Mutating a minibinder against a bacterial NFACT domain

The target is a bacterial NFACT RNA-binding domain-containing protein.

Target sequence: MHLSPDGYQVLVGENAEANDYLLTRVARPNDWWLHVRAGTGAHVIIRTNNQPERVPRRTLEFAAKLAAQNSADRHAHIVEVDYTLRKYVRKPKGAPSGFALYTHEKTLAVRPNAP

Starting minibinder sequence: SENKKILKELLELFKDRFESEEEFEEAFNDFIEFYYSYGFVGDFDSEENPKKNVGGKEYNAVGYILLSYERAFKDNPKIKKKIKKLLERWEKLQ

Folding the sequences together gives this model.
Amino acid sequence: MHLSPDGYQVLVGENAEANDYLLTRVARPNDWWLHVRAGTGAHVIIRTNNQPERVPRRTLEFAAKLAAQNSADRHAHIVEVDYTLRKYVRKPKGAPSGFALYTHEKTLAVRPNAP
Amino acid sequence: SENKKILKELLELFKDRFESEEEFEEAFNDFIEFYYSYGFVGDFDSEENPKKNVGGKEYNAVGYILLSYERAFKDNPKIKKKIKKLLERWEKLQ
């Protein structure tokens, strides 16, 4: 559990089961959901209080950096992180724990190892 | 379409996770409808549908799903190898 520089609650899944729990039981439809592109890693949720448009870019970048740092790509120089609203994310039947499909995403490029 | 067939073959690798053929077909249709409910048009390889760049390569929805599944099964070499074959078949269609 983290607090962004702008005061938003940011939640990070610590394993595949936690990722499933965050997606299915914790995240609300208008929360931001973040995950590294085409990789394995943490699901990250920004609690938006139903006002996702108010979340500043600095908070999105903070959450995206957490997603990259908690991913298989954490040692790369630059990591692309997708983000979308929870309502556009779905766990398909039969998929492995922690797997999700999503649409309507936007992308941030972050440097997981930069200060 | 051939892209849709590849996607169904991907899901068939996990058919034993479904209790019946009806459940599997339902899951496949739900998988397809997820994309069309959120604005996908035509066939999966339609130029109007979004593509993603990963490592300098362009992936349509089927390619991206295959890549995502392949990476999700990094600890299961048998399934990973089968997904890689589907990904190679997808690449030949591009």
């Amino acid at each position: 559990m983290h607090l962004s520089p702008d005061g938003y609650q940011v939640l990070v899944g610590e394993n595949a089961e936690a990722n499933d729990y965050l997606l299915t039981r914790v995240a609300r439809p208008n929360d931001w959901w973040l995950h590294v592109r085409a990789g394995t890693g943490a699901h990250v949720i920004i609690r938006t209080n139903n006002q996702p448009e108010r979340v500043p870019r600095r908070t999105l970048e903070f959450a995206a950096k957490l997603a990259a740092q908690n991913s298989a790509d954490r040692h790369a120089h630059i990591v692309e992180v997708d983000y979308t609203l929870r309502k556009y994310v779905r766990k398909p039947k039969g998929a492995p724990s922690g797997f999700a499909l999503y649409t309507h995403e936007k992308t941030l490029a972050v440097r997981p190892n930069a200060p | 379409s051939e892209n849709k067939k590849i996607l169904k073959e991907l899901l068939e690798l996990f058919k034993d996770r479904f209790e019946s053929e009806e459940e599997f077909e339902e899951a496949f249709n739900d998988f397809i409808e997820f994309y069309y409910s959120y604005g996908f048009v035509g066939d999966f390889d339609s130029e109007e549908n979004p593509k993603k760049n990963v490592g300098g390569k362009e992936y349509n929805a089927v390619g991206y799903i295959l890549l995502s599944y392949e990476r999700a099964f990094k600890d299961n070499p048998k399934i990973k190898k089968k997904i890689k074959k589907l990904l190679e078949r997808w690449e030949k269609l591009q």

Binding was never measured; every structure and effect described here is a computed prediction.

Trial 1. Problem: What does Phe34Asn, in the binder's second helix, do? Solution: Computed binding goes down. Phe34 lies against the target's Tyr88, Arg90, Leu101, Tyr102 and Thr103, whereas the mutant has no reliable predicted placement. A small polar amide probably cannot cover the surface that the ring does. The starting design remains the parent, the best design so far and the basis for the next mutation.

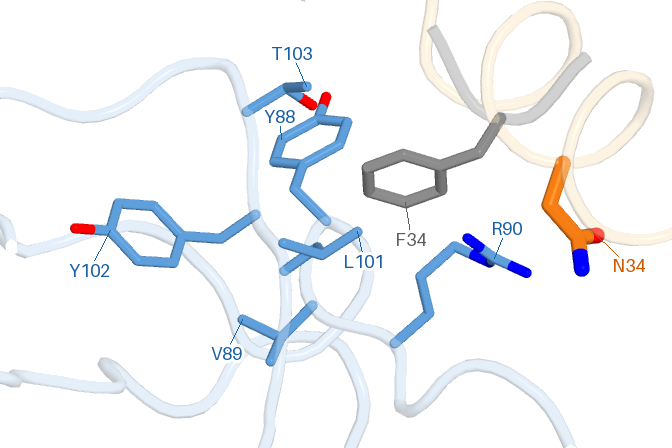
Phe34Asn near the target's Tyr88, Arg90 and Leu101, with the old side chain gray, the new one orange and target residues blue. Here and below, any dashes link polar atoms that lie close in one sampled model; the discussion ignores those that don't recur across predictions.

Trial 2. Problem: How does Lys52Pro, in the binder's first strand, fare? Solution: Computed binding falls steeply. Lys52 rests on the target's Arg37 and forms a salt bridge with its Glu105; with proline, the complex is uncertain. Proline removes the charge and a backbone NH, and could also distort the strand where binder Asn53 hydrogen bonds to target Arg37.

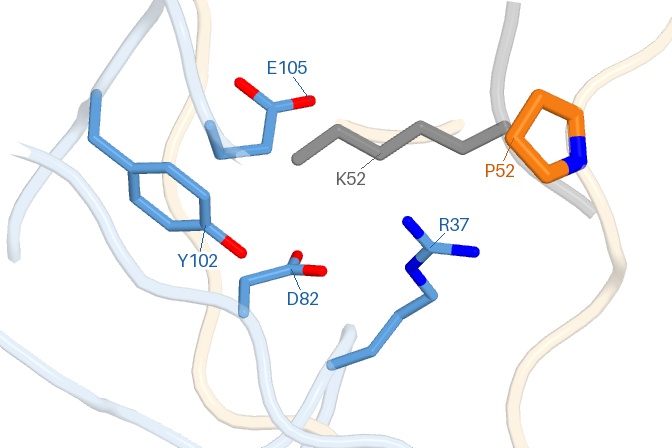
Lys52Pro, overlaid on the parent's pose, near the target's Arg37, Asp82 and Glu105.

Trial 3. Problem: What follows from Tyr35Glu in the binder's second helix? Solution: It lowers computed binding. Tyr35 sits against the target's Thr103, but the glutamate variant cannot be positioned with confidence. Trading a broad ring for a carboxylate, which prefers to stay in water, plausibly spoils that packing.

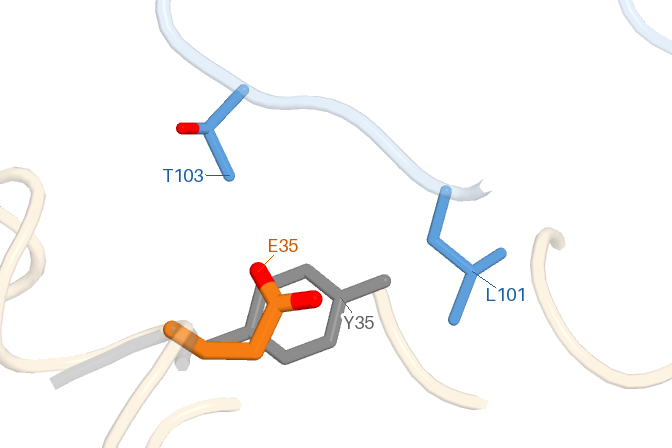
Tyr35Glu beside the target's Leu101 and Thr103.

Trial 4. Problem: What happens with glutamine at binder position 34, Phe34Gln? Solution: Computed binding goes down sharply, and again no dependable complex emerges. Glutamine reaches farther than asparagine, so length alone seems no substitute for a flat, nonpolar face against the target's Tyr88 and Leu101.

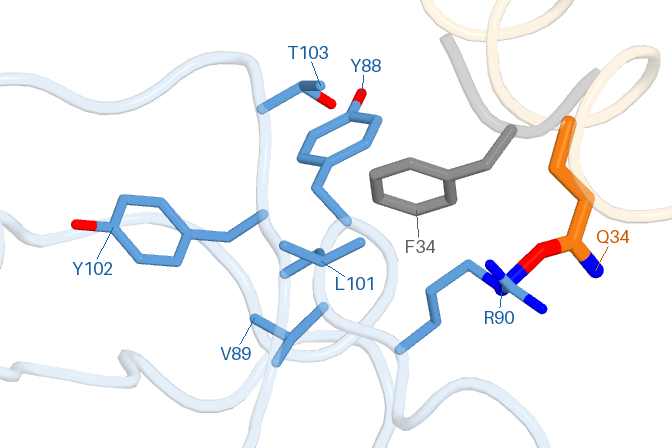
Phe34Gln with the target's Tyr88, Arg90, Leu101 and Tyr102.

Trial 5. Problem: And with isoleucine there, Phe34Ile? Solution: Computed binding drops, and the binder's placement is in doubt. Isoleucine is hydrophobic, but shorter than phenylalanine and branched near the backbone. Together, the substitutions suggest that this patch of the target favors the size and shape of an aromatic ring.

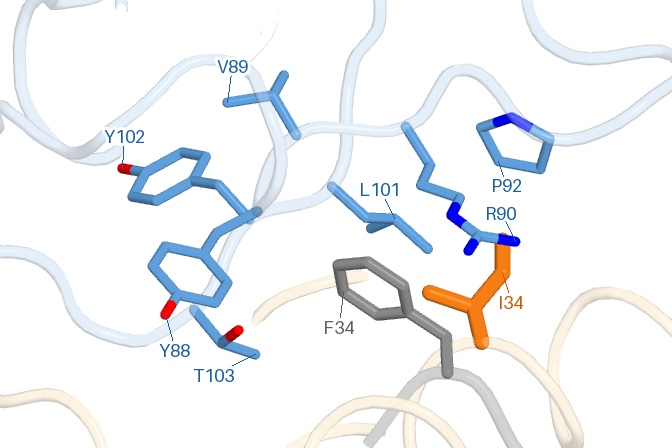
Phe34Ile among the target's Tyr88, Arg90, Pro92 and Leu101.

Trial 6. Problem: What is the effect of Lys52Val in the binder's first strand? Solution: There is a large fall in computed binding, with no trustworthy arrangement of the two chains. Valine normally suits strands, yet it shares proline's outcome. The likely common cause is losing the long, positive side chain that reaches the target's Glu105.

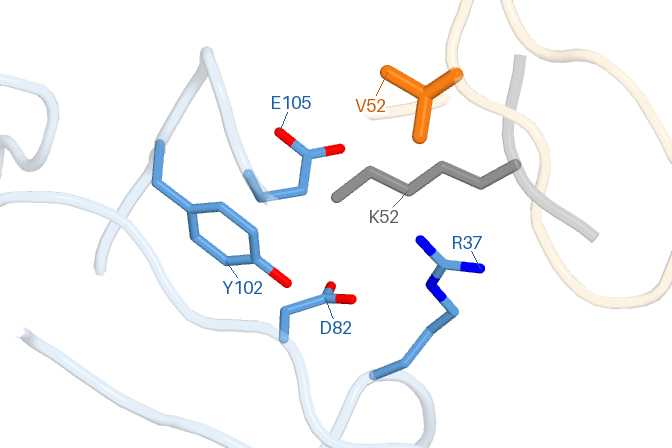
Lys52Val near the target's Arg37, Asp82 and Glu105.

Trial 7. Problem: How does the binder respond to Glu23Leu in its second helix? Solution: Its computed binding goes far down. Glu23 only grazes the target's Lys93, and the mutant's position is unresolved, so contacts say little about why the loss is so large. Attraction between the opposite charges may matter even without close packing.

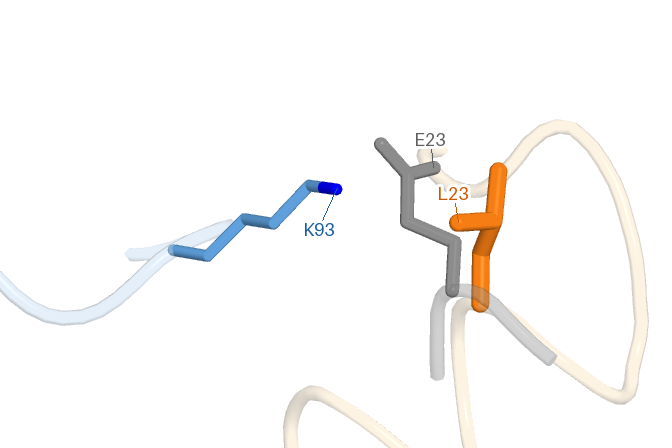
Glu23Leu and the target's Lys93.

Trial 8. Problem: What does Arg17Phe do in the binder's first helix? Solution: Computed binding stays about level, and the parent is kept. Arg17 both touches the target's Gly94 and hydrogen bonds to its backbone; phenylalanine retains only the packing. Binder Phe18 also loses contact with target Gly94, and binder Arg71 stops packing against target Ala38. The hydrogen bond thus appears dispensable when a large side chain still covers the glycine.

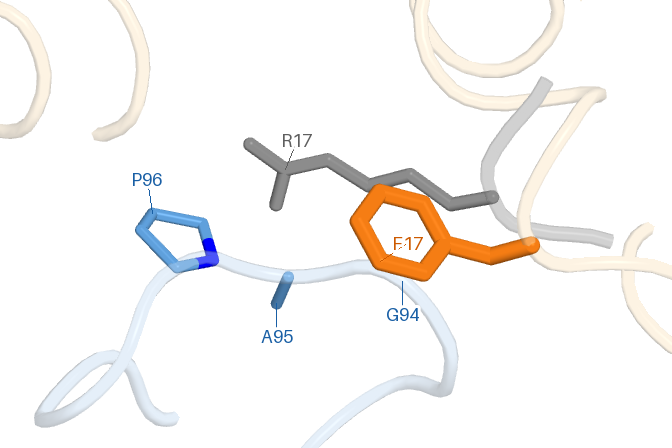
Arg17Phe beside the target's Gly94, Ala95 and Pro96.

Trial 9. Problem: What comes of Arg71Lys in the binder's third helix? Solution: Computed binding goes up, and this becomes the parent. Like arginine, lysine rests on the target's Ala38 and hydrogen bonds to its backbone. Elsewhere, binder Phe31 gains a contact with target Phe99. The slimmer side chain may let the binder settle more comfortably, though the unchanged local contacts do not establish that.

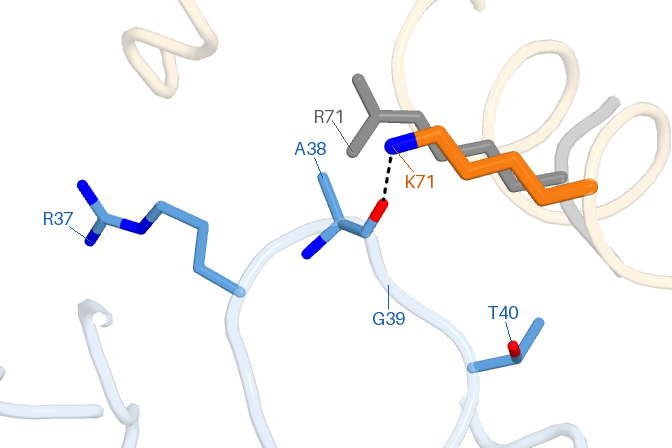
Arg71Lys by the target's Arg37, Ala38, Gly39 and Thr40.

Trial 10. Problem: How does Phe73Tyr, also in the binder's third helix, turn out? Solution: Computed binding declines steeply. Either ring lies on the target's Pro96, but three contacts disappear elsewhere: binder Phe31 with target Phe99, binder Tyr35 with target Leu101, and binder Tyr64 with target Tyr102. The added hydroxyl may shift how this particular parent sits on the target.

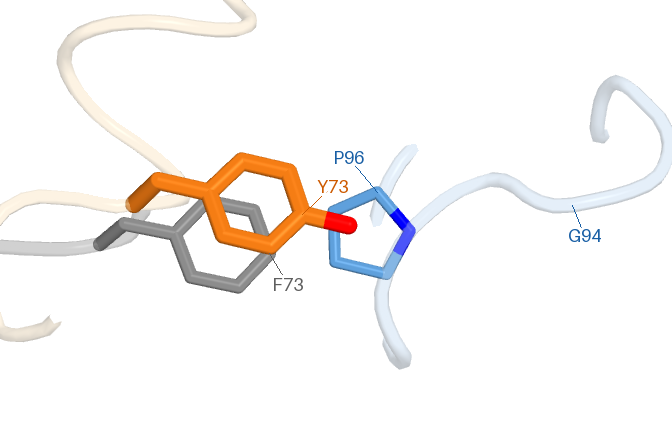
Phe73Tyr with the target's Gly94 and Pro96.

Trial 11. Problem: What about asparagine at binder position 17, Arg17Asn? Solution: It sends computed binding down a long way and leaves the complex poorly defined. Arginine and phenylalanine both reach the target's Gly94, and asparagine may simply be too short. It is also a weaker helix former, which could unsettle this part of the binder.

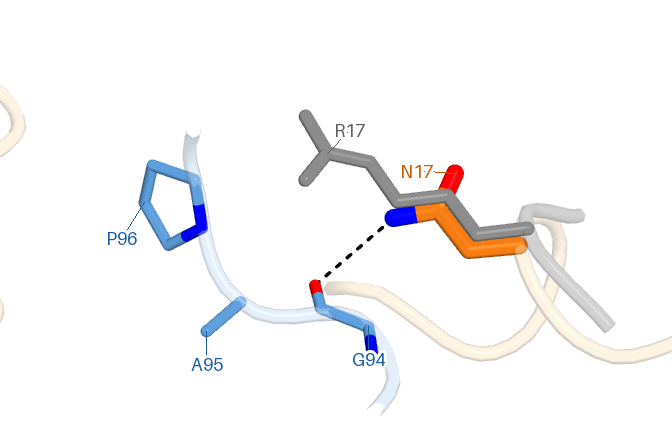
Arg17Asn near the target's Gly94, Ala95 and Pro96.

Trial 12. Problem: What does Ser68Arg bring to the binder's third helix? Solution: Computed binding rises, so the mutation joins Lys71 in the parent. Serine touches the target's Phe99; arginine keeps that contact and adds a hydrogen bond to the backbone of target Ala100. Its reach and hydrogen-donating tip probably account for the gain. The three contacts lost in trial 10 vanish here too, so their loss alone cannot explain that earlier drop.

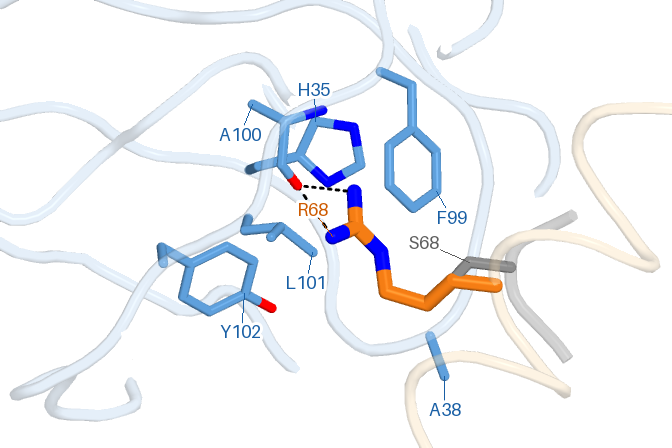
Ser68Arg among the target's Ala38, Phe99, Ala100 and Leu101.

Trial 13. Problem: What does Phe73Tyr do in a binder that now has Arg68? Solution: This time computed binding goes up, and Tyr73 is carried forward. The ring still rests on the target's Pro96, while binder Tyr64, Ile65 and Lys71 gain packing against target Tyr102, Leu101 and Ala38, respectively. Only position 68 differs from trial 10, so the effect of tyrosine depends on that residue. Perhaps Arg68 holds the helix in a position that accommodates the hydroxyl.

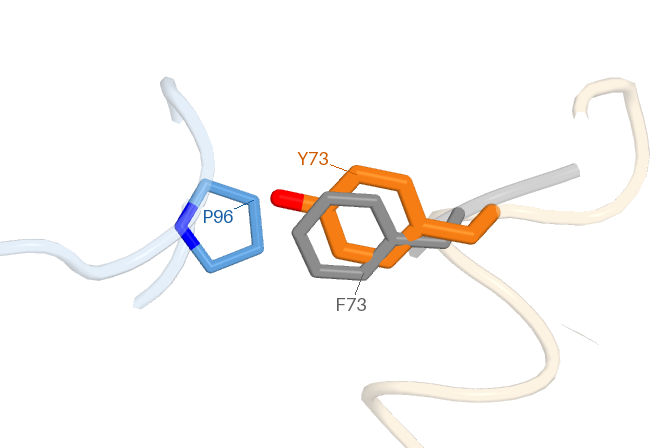
Phe73Tyr next to the target's Pro96.

Trial 14. Problem: How does Tyr38Lys, in the binder's second helix, compare with the parent? Solution: Computed binding is lower. Tyr38 lies against the target's Tyr88 and His104 and hydrogen bonds to the backbone of its Lys87. Lysine keeps that packing and adds target Thr103, but loses the hydrogen bond and puts a positive charge near target Arg90. The missing bond and the repulsion probably outweigh the extra contact.

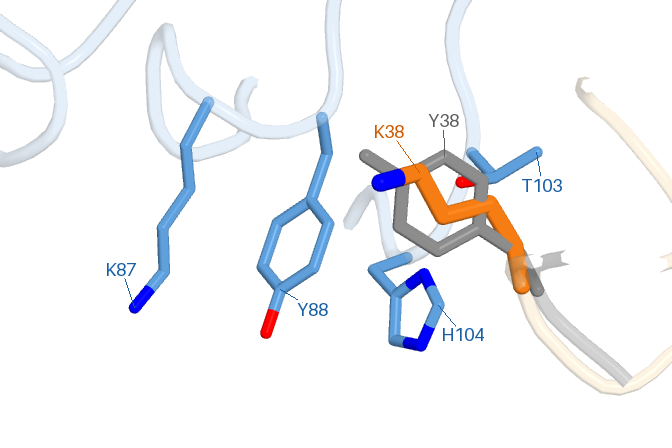
Tyr38Lys with the target's Lys87, Tyr88, Thr103 and His104.

Trial 15. Problem: What results from Asn3Arg, early in the binder's first helix? Solution: Computed binding goes down heavily. Neither residue makes lasting contact with the target. Binder Asp30 gains a salt bridge to target Arg90, while binder Tyr64 loses its packing on target Tyr102. These distant changes do not readily explain so large a loss.

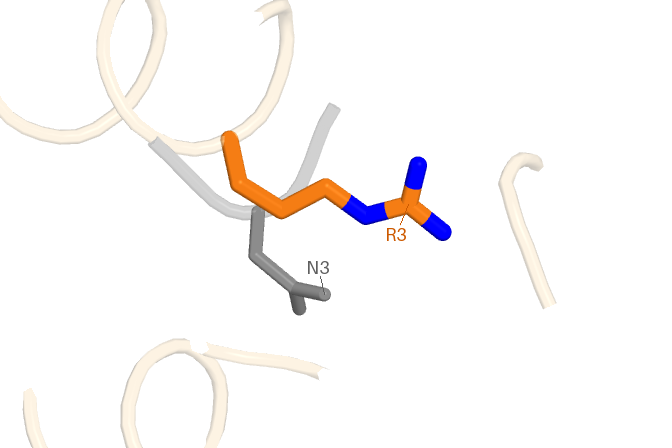
Asn3Arg, with no target residue near enough to draw.

Trial 16. Problem: What does Glu33Tyr do in the binder's second helix? Solution: It cuts computed binding sharply. Position 33 has no consistent target partner before or after. Binder Ala72 picks up target Phe99, but binder Phe18 and Tyr64 lose their packing on target Gly94 and Tyr102, and binder Tyr38 loses its hydrogen bond to target Lys87. The effect is presumably indirect, perhaps through a shift of the helix.

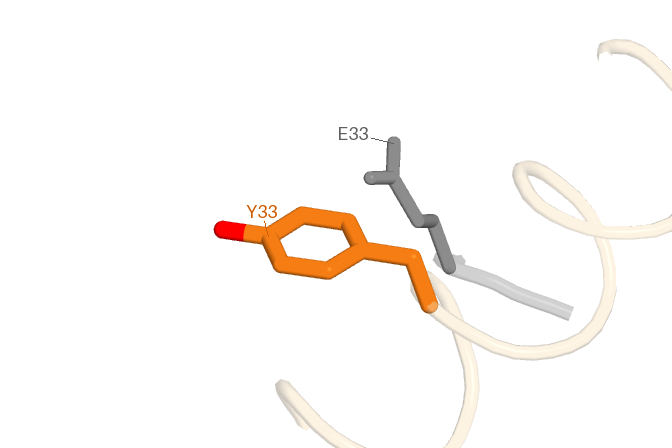
Glu33Tyr, with no target residue close enough to show.

Trial 17. Problem: How does Tyr69Leu fare in the binder's third helix? Solution: Computed binding falls far below the parent's. Both side chains touch the target's Pro96 and Phe99, yet with leucine, binder Phe18, Tyr64 and Lys71 no longer pack against target Gly94, Tyr102 and Ala38, respectively. A flat ring may fit the proline and phenylalanine better and so steady the wider interface.

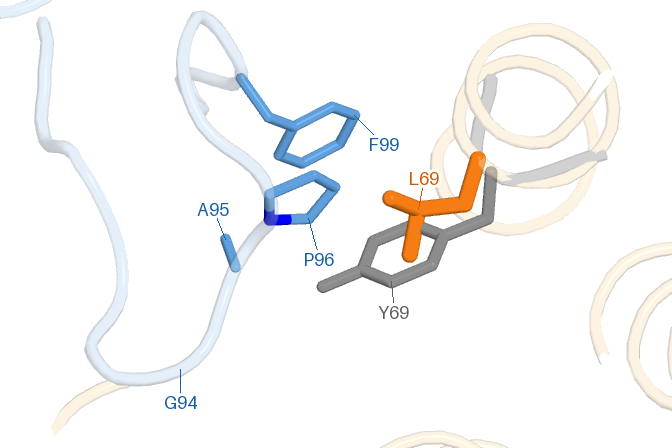
Tyr69Leu beside the target's Pro96 and Phe99.

Trial 18. Problem: What happens with leucine at binder position 68, Arg68Leu? Solution: Computed binding takes a large step down. Leucine preserves the packing that arginine has here against the target's Ala38 and Phe99, but cannot hydrogen bond to the backbone of target Ala100. Binder Phe18 also parts from target Gly94. Since serine lacks that bond too, the results suggest that arginine's polar tip matters beyond mere bulk.

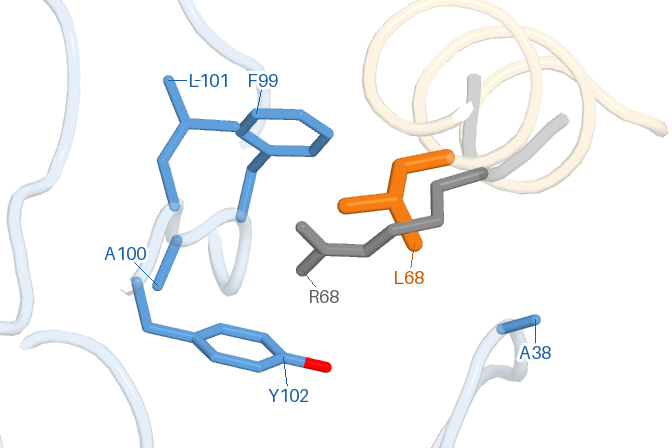
Arg68Leu with the target's Ala38, Phe99 and Ala100.

Trial 19. Problem: What is the outcome of Ile65Glu in the binder's third helix? Solution: Computed binding goes down greatly. Glutamate touches the target's Leu101, as isoleucine does; binder Ala72 gains contact with target Phe99, and binder Lys71 loses its packing on target Ala38. Pressing a charge against a leucine probably costs hydration without supplying a partner, so the same contact can be much less favorable.

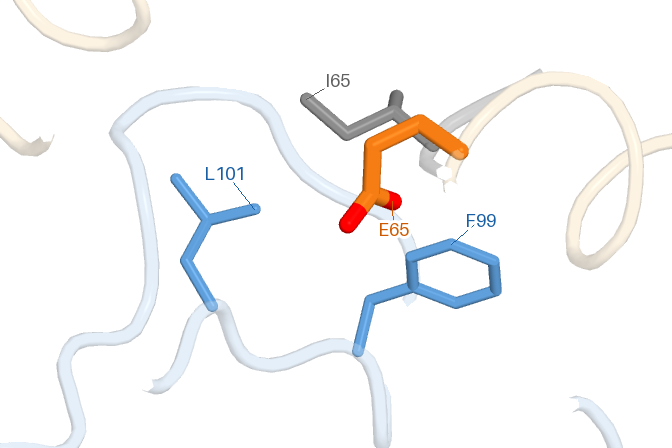
Ile65Glu near the target's Phe99 and Leu101.

The best design overall comes from trial 13 and carries Arg71Lys, Ser68Arg and Phe73Tyr. Its computed binding is far above that of the start, and its interface is predicted with confidence.

Final sequence: SENKKILKELLELFKDRFESEEEFEEAFNDFIEFYYSYGFVGDFDSEENPKKNVGGKEYNAVGYILLRYEKAYKDNPKIKKKIKKLLERWEKLQ

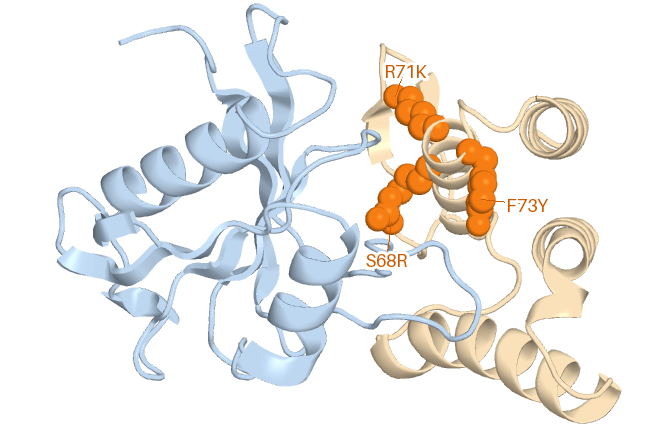
The final complex, with the target pale blue, the binder pale orange and the side chains that differ from the start as orange spheres.

Against this largely loop-built site, the predictions favor aromatic and nonpolar packing. On the binder, that means Phe34 across the target's Tyr88, Arg90 and Leu101 to Thr103, Tyr35 on target Leu101 and Thr103, Ile65 on target Leu101, and Tyr69 on target Pro96 and Phe99. Binder Tyr73 is favored on target Pro96 with Arg68 present, but not with Ser68. Binder Phe31, Asn53, Val54 and Tyr64 also line the interface, though they are untested.

The predictions also favor side chains that reach the target's backbone: binder Tyr38 to Lys87, Arg68 to Ala100 and Lys71 to Ala38. Binder position 17 appears to need a large residue over target Gly94. Complementary charges complete the final interface, with binder Lys52 pairing with target Asp82 and Glu105, and binder Glu23 with target Lys93.

The predictions disfavor replacing the rings at binder positions 34, 35, 38 and 69 with the nonaromatic residues tried, removing the charges at 23, 52 and 68, placing glutamate against target Leu101, or putting lysine at 38 near target Arg90. Even binder positions 3 and 33, which make no steady contact with the target, cannot be assumed free to change.